Side-chain replacements in a minibinder for a bacterial RNA-binding protein

The target was a bacterial RNA-binding protein, or possibly one domain of it, with this sequence: MAEYSLGEALNEFLNKSRMKGDIQALRIDAVWENIMGKTVARYTDKLQIIGDKLIIATTVAPLKNELIYQREKIIQRVNEALGQKVIKEIIVK

Its site was a largely helical surface with a nonpolar middle and charged edges. The binder was a 69-residue minibinder that started as: SDAGNETPAQRALINKIARLYGELFAKVGLPEDVPLLKDMKVVLERQPPSPEGRDALAAVEEAIRRLEQ

The two are predicted to dock like this:
Amino acid sequence: MAEYSLGEALNEFLNKSRMKGDIQALRIDAVWENIMGKTVARYTDKLQIIGDKLIIATTVAPLKNELIYQREKIIQRVNEALGQKVIKEIIVK
Amino acid sequence: SDAGNETPAQRALINKIARLYGELFAKVGLPEDVPLLKDMKVVLERQPPSPEGRDALAAVEEAIRRLEQ
């Protein structure tokens, strides 16, 4: 049996770091590519967390529609990858 | 938390993120970050072997090395 989750250990490191914001930015970029794939990540112009909102900017209209359509699934997968419930809402610009 | 139930794919993603942490600290870290990086190193050393885990460990070790100079 594993003694503890690797993800939990890294969450503790994030919370203790003086560079928490920078680390979270790297983390959300990596999570996004993993969940949505390289193509979606490439056409995502901006990705950031503000409060409990994931802000996603893209100029590709079909992508906007897909993100809105799948928003609840995306929230679930992002929070699972972050190891805690951070995101409650997606804003597509 | 869901300790011990991480899938291989989840562990690969988490290790990729850990590698990015190590690379960031190597670039902009301070000597005061070394104790935290050493704690991270211990966690990375205890996990099951994987290519992603080896890369993450190497990045964290390089960060420690640079910051201790």

Binder helix 1 lay along target residues including Leu6, Leu10, Met19, Ile23, Leu26 and Ala30, while helix 2 covered the target's Ala9, Phe13 and Ser17. Salt bridges joined binder Lys16 to target Glu33, and binder Glu32 and Asp33 to target Arg18.

All structures and binding effects were computed rather than measured. Each step made one or two replacements in the best design so far, called the parent.

The first step, L30M, changed a binder loop leucine that rested against target Arg18. The variant's predicted binding paralleled that of the parent, which was retained. Met30 made no lasting contact with the target, suggesting that the leucine's contact had contributed little.

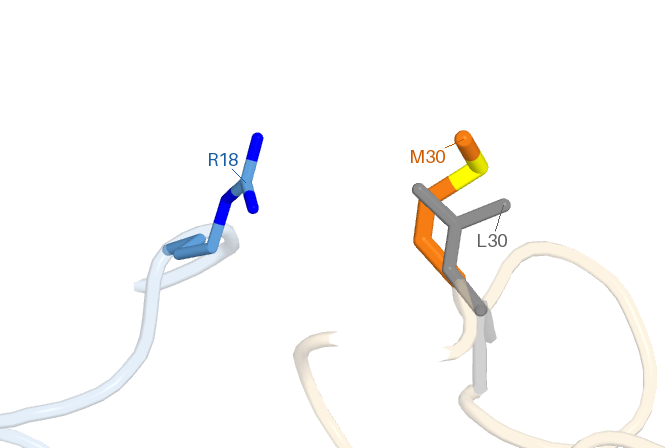
L30M is shown beside target Arg18, with the old side chain gray, the new one orange and target residues blue. These views use one predicted model apiece and draw its polar contacts as dashes; the discussion ignores those that don't recur across predictions.

F25D replaced a phenylalanine of binder helix 1 that touched target Met19 and Ile23. Compared with the parent, its modelled binding was judged far worse. The variant could not be placed reliably on the target. Aspartate is short and charged, so it probably left a gap in a nonpolar patch while being costly to remove from water.

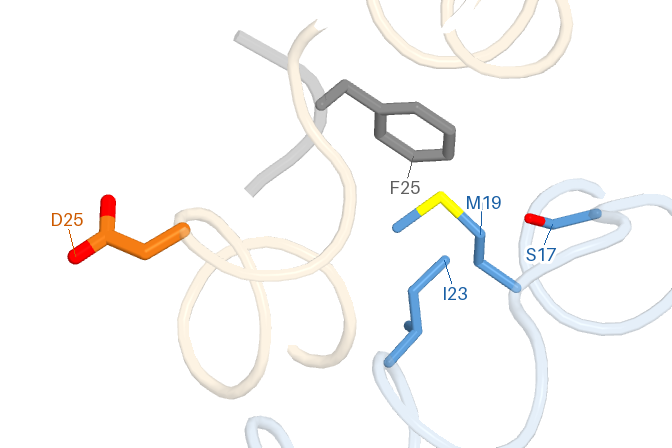
F25D is laid onto the parent's pose, with target Ser17, Met19 and Ile23.

S1Y+D39W altered the binder's first residue and an aspartate in helix 2, neither in steady contact with the target. The variant was predicted to bind less strongly than the parent. Its position on the target was uncertain, and the contacts did not explain the decline or show which new aromatic ring was responsible.

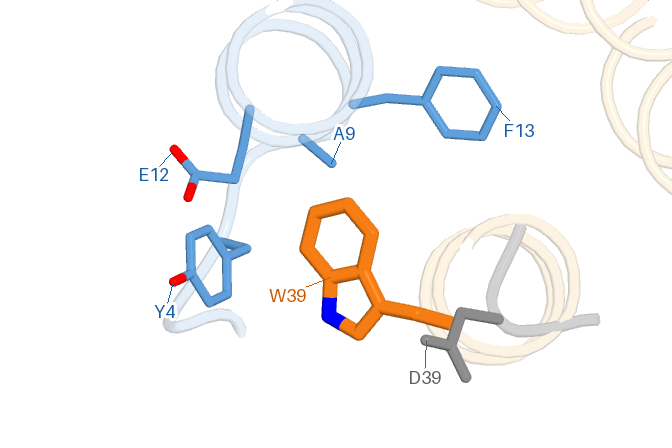
D39W is shown with target Tyr4, Ala9, Glu12 and Phe13.

D2P+M40L changed binder Asp2, a loop residue with no steady partner, and Met40, which met target Leu10 and Phe13 from helix 2. In predicted binding the variant far outperformed the parent and took its place. Pro2 remained free, and Leu40 kept the methionine's partners. Elsewhere, binder Leu44 reached target Leu6, binder Ile14 left target Leu10, and binder Glu6 lost its hydrogen bonds to target Ser5 and the Gly7 backbone. Leucine, being less flexible than methionine, may have filled the site at a lower entropic cost, although its effect was not separated from that of the proline.

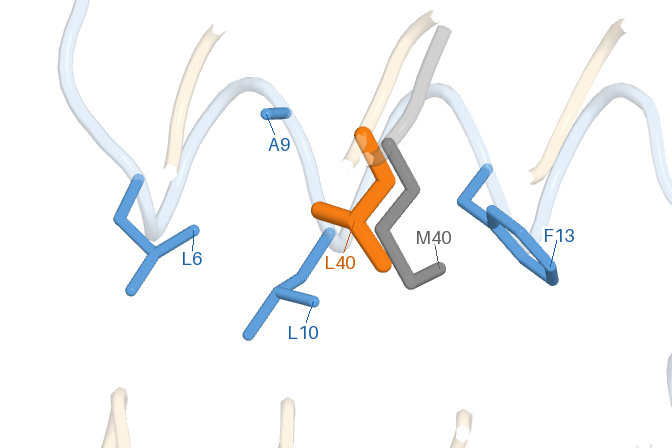
M40L is shown with target Leu6, Ala9, Leu10 and Phe13.

L20V+L37F replaced a leucine in each of binder helices 1 and 2, the former touching target Leu26 and the latter target Phe13. Its computed binding was judged much worse than that of the new parent. No dependable complex emerged. Shortening one side chain or enlarging the other could each have spoiled a close fit.

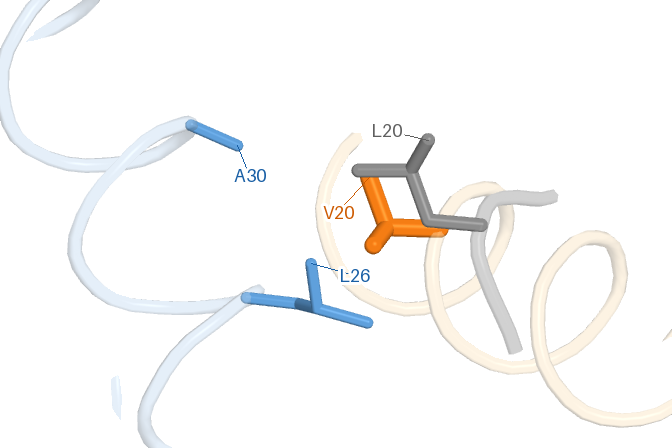
L20V is shown with target Leu26 and Ala30.

L30Y returned to the binder loop leucine beside target Arg18. In the model, this variant seemed to bind far less strongly than the parent, and its placement was unresolved. Since methionine had been tolerated here in the starting design, the likelier difficulty was fitting a bulky, rigid ring into the loop.

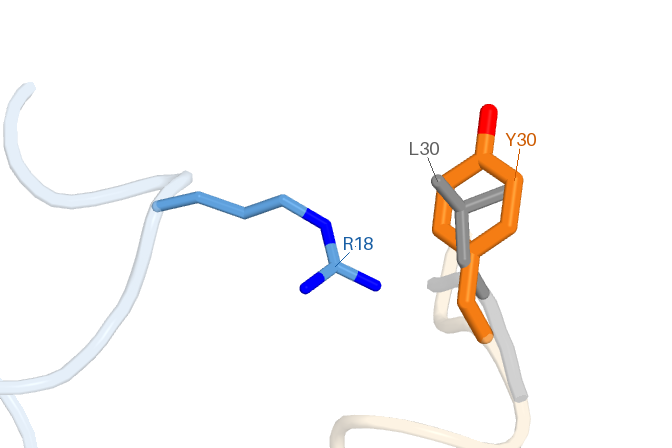
L30Y is shown beside target Arg18.

K16R+D33S changed binder Lys16 in helix 1, paired with target Glu33, and binder Asp33 in helix 2, paired with target Arg18. The variant's predicted binding fell far below the parent's, with no reliable bound arrangement. Arginine preserves a positive charge, whereas serine cannot form a salt bridge, so D33S was the more plausible cause, though neither replacement was tested alone.

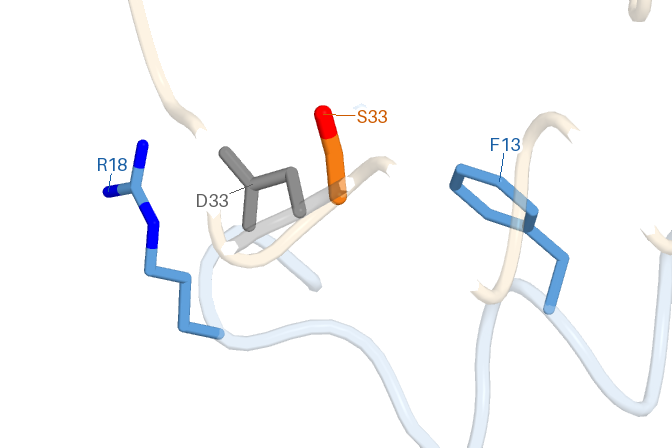
D33S is laid onto the parent's pose, with target Phe13 and Arg18.

R11K+L36E altered binder Arg11, which had no regular target contact from helix 1, and Leu36, which lay against target Phe13, Lys16 and Ser17 from helix 2. Modelled binding was judged far worse than the parent's. Lys11 stayed clear of the target and Glu36 kept the same neighbors, while the binder's Glu6 hydrogen bonds and the contact of its Ile14 with target Leu10 returned. A carboxylate beside the target's phenyl ring may have been unfavorable despite the nearby lysine, but R11K could also have contributed.

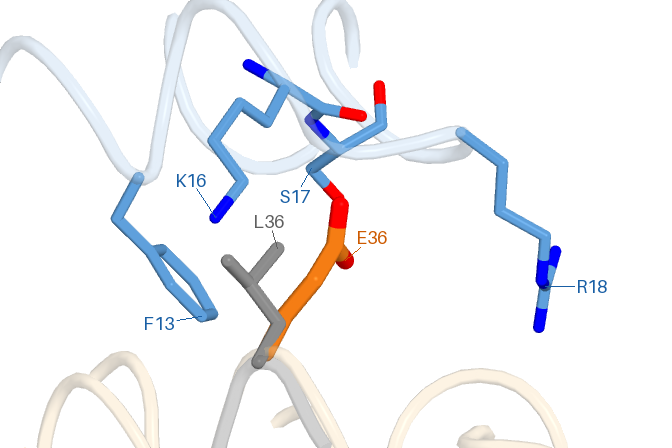
L36E is shown with target Phe13, Lys16, Ser17 and Arg18.

F25L put a smaller nonpolar residue in place of binder Phe25, which in this parent touched target Phe13, Met19 and Ile23. The variant was expected to bind much less strongly than the parent. Leu25 reached only Met19. Binder Ala18 and Tyr21 also lost target Leu10, and binder Leu37 lost target Phe13, although the binder's Glu6 and Ile14 contacts again returned. Nonpolar character alone was apparently insufficient without the reach of the ring.

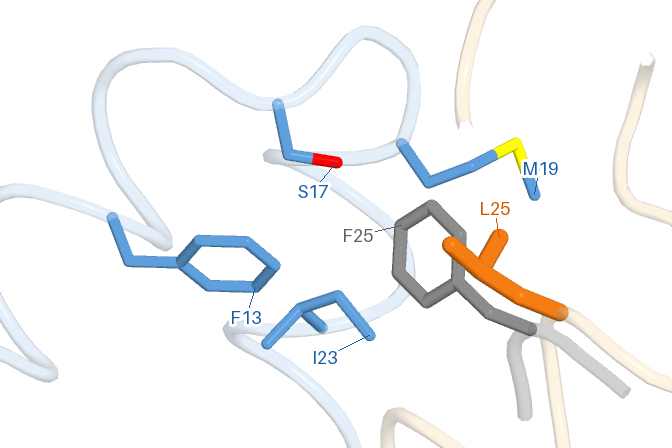
F25L is shown with target Phe13, Ser17, Met19 and Ile23.

L20V was next made alone, shortening the binder side chain that met target Leu26. In predicted binding it greatly underperformed the parent. Val20 still touched Leu26, and binder Glu6 formed hydrogen bonds near the target's amino terminus, but binder Leu44 lost target Leu6. Valine's shorter reach and lower helix propensity were both plausible causes. This replacement could by itself have accounted for the L20V+L37F result, leaving the effect of L37F unknown.

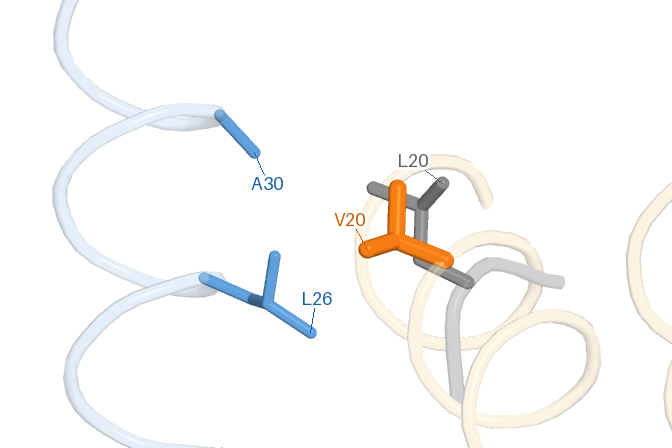
L20V is shown beside target Leu26 and Ala30.

L20F instead enlarged the same binder residue next to target Leu26. Set against the parent, its computed binding was judged far worse. Phe20 touched target Leu26 and Arg27, and binder Glu6 gained hydrogen bonds, but binder Leu13 lost target Val31 and Asn34, and binder Ala18 lost target Leu10. The ring may have shifted helix 1, gaining a local contact at the expense of others along its length.

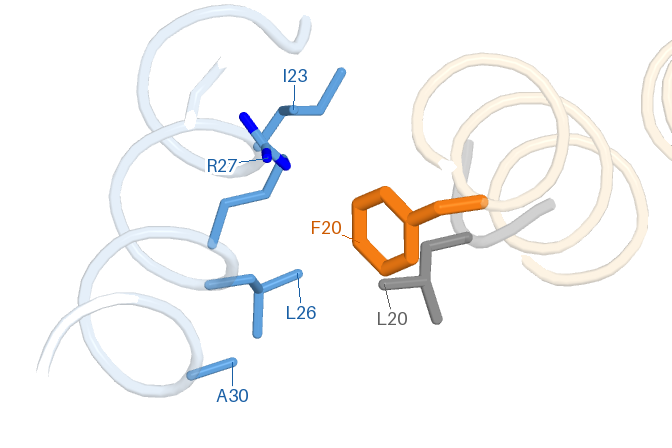
L20F is shown with target Ile23, Leu26, Arg27 and Ala30.

F25W+L40H changed binder Phe25, set among target Phe13, Met19 and Ile23, and binder Leu40, against target Leu10 and Phe13. The variant seemed by prediction to bind far more weakly than the parent, and no trustworthy complex was obtained. Tryptophan may have been too large, or histidine too polar, for this nonpolar surface.

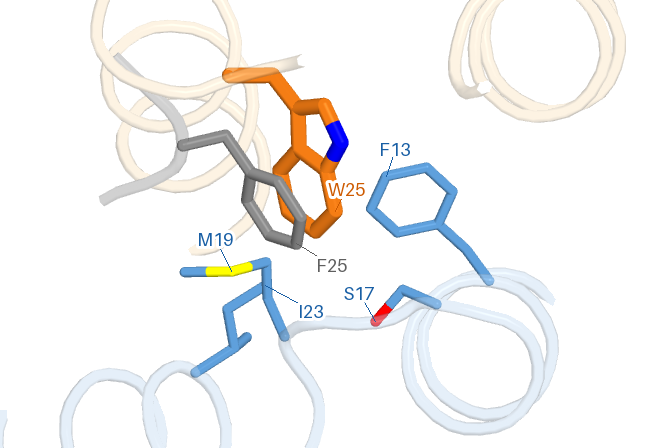
F25W is shown with target Phe13, Ser17, Met19 and Ile23.

L37A cut a side chain of binder helix 2, in contact with target Phe13, down to a methyl group. Predicted binding fell far short of the parent's, and the binder's position became uncertain. Because alanine suits helices well, the probable cause was lost packing, either against Phe13 or within the binder.

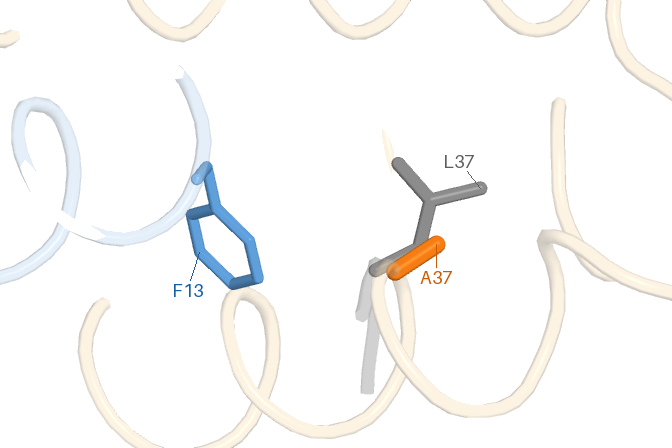
L37A is shown beside target Phe13.

L24F replaced a leucine of binder helix 1 that touched target Met19 and Leu26. Its modelled binding was judged better, and the variant became the parent. Phe24 kept those partners and added target Asp22 and Ile23, while binder Glu32 settled against target Arg18. This part of the surface apparently had room for a broad ring, which covered more of it without disrupting other contacts.

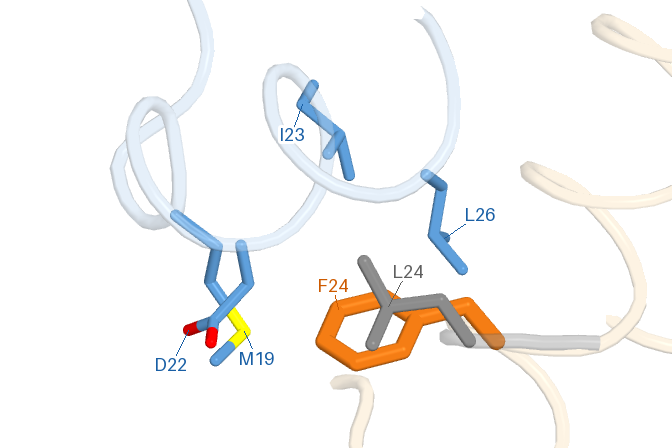
L24F is shown with target Met19, Asp22, Ile23 and Leu26.

A3P+L36R changed binder Ala3, a loop residue without a steady contact, and Leu36, the neighbor of target Phe13, Lys16 and Ser17. The variant was predicted to bind less strongly than the parent. Pro3 only grazed target Glu3, and Arg36 kept Phe13 and Lys16 but lost Ser17. Together with the earlier glutamate, this suggested that position 36 preferred a nonpolar residue to either charge, although both tests included a second replacement.

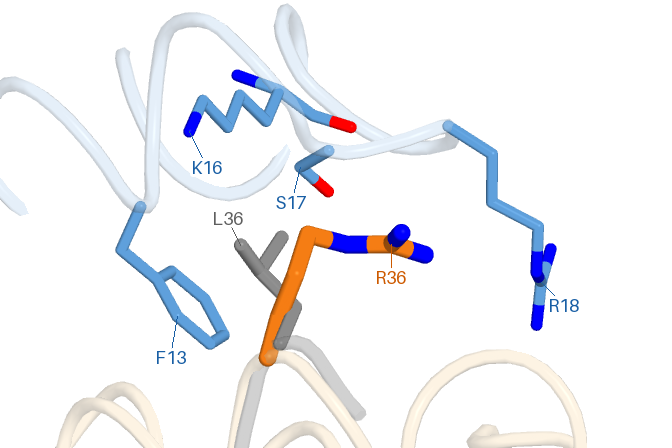
L36R is shown with target Phe13, Lys16, Ser17 and Arg18.

L20I+L37K altered binder Leu20, now only brushing target Leu26 and Ala30, and binder Leu37, still against target Phe13. In computed binding the variant underperformed the parent by a wide margin, and it could not be positioned with confidence. Lysine brought charge to a nonpolar contact, and isoleucine branches near the backbone as valine does, so either might have been responsible.

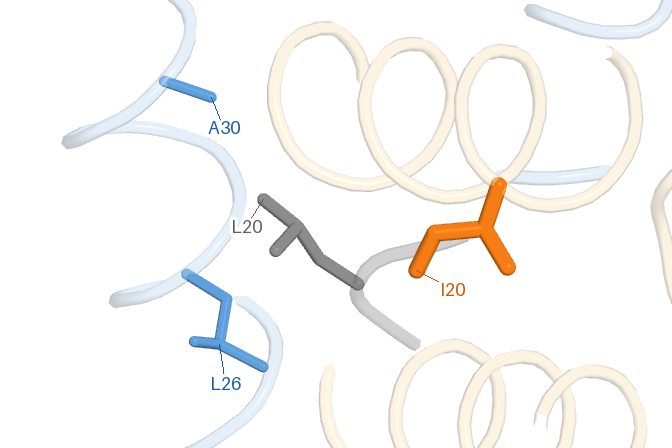
L20I is laid onto the parent's pose, with target Leu26 and Ala30.

I14Y replaced an isoleucine of binder helix 1 that rested on target Leu6 and Gly7. Its predicted binding was judged better than the parent's, and the replacement was kept. Tyr14 held those contacts, reached target Leu10 and formed a hydrogen bond to the backbone of target Ala81. Binder Glu6 also lay against target Ser5 and regained its hydrogen bonds. Tyrosine probably suited this position by extending the nonpolar contact while carrying a hydroxyl out to a polar partner.

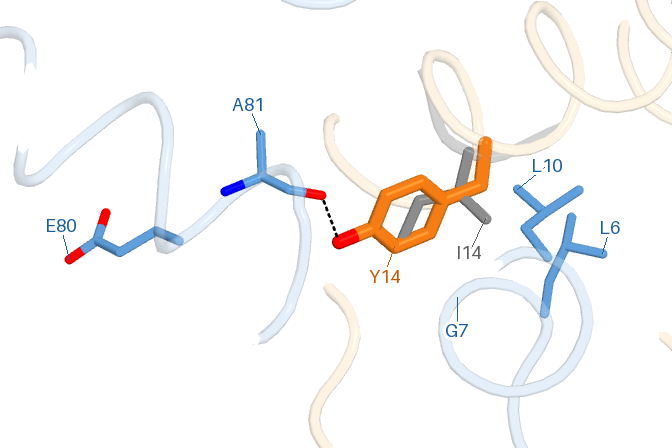
I14Y is shown with target Leu6, Gly7, Leu10, Glu80 and Ala81.

The best design of the series therefore carried D2P+I14Y+L24F+M40L and ranked far above the start in predicted binding. Its interface was modelled with confidence, and its sequence was: SPAGNETPAQRALYNKIARLYGEFFAKVGLPEDVPLLKDLKVVLERQPPSPEGRDALAAVEEAIRRLEQ

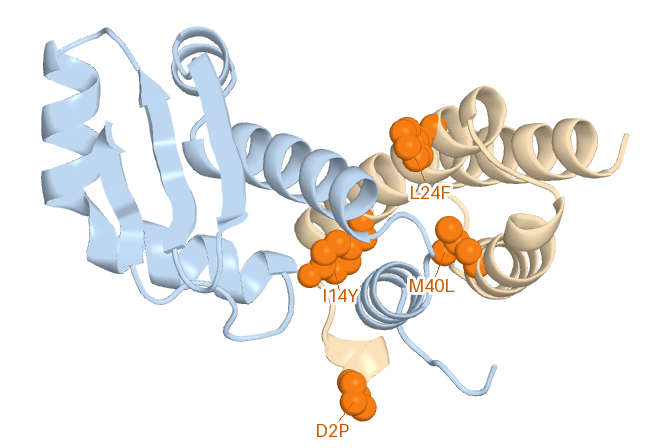
The final complex is shown with the target pale blue, the binder pale orange and the side chains that differ from the start as orange spheres.

For this target, the predictions favored closely fitted nonpolar faces on both binder helices. On helix 1, they favored phenylalanines at 24 and 25 over target Met19 and Ile23, and tyrosine at 14 reaching target Leu10 and the Ala81 backbone. Binder Leu13, Ile17 and Tyr21 also lined this face but were never varied. On helix 2, they favored leucines at 36, 37 and 40 around target Phe13, with only Leu37 tested in isolation. The preferred designs also kept binder Lys16 opposite target Glu33, and binder Glu32 and Asp33 opposite target Arg18.

The predictions disfavored valine or phenylalanine in place of binder Leu20, leucine or aspartate at 25, tyrosine at 30, alanine at 37 and, less certainly, charged or polar residues around target Phe13. Added contacts were a poor guide by themselves, since the binder's Glu6 hydrogen bonds appeared in both better and worse variants. Larger side chains were favored only where the target appeared to have room for them and the rest of the interface stayed in place.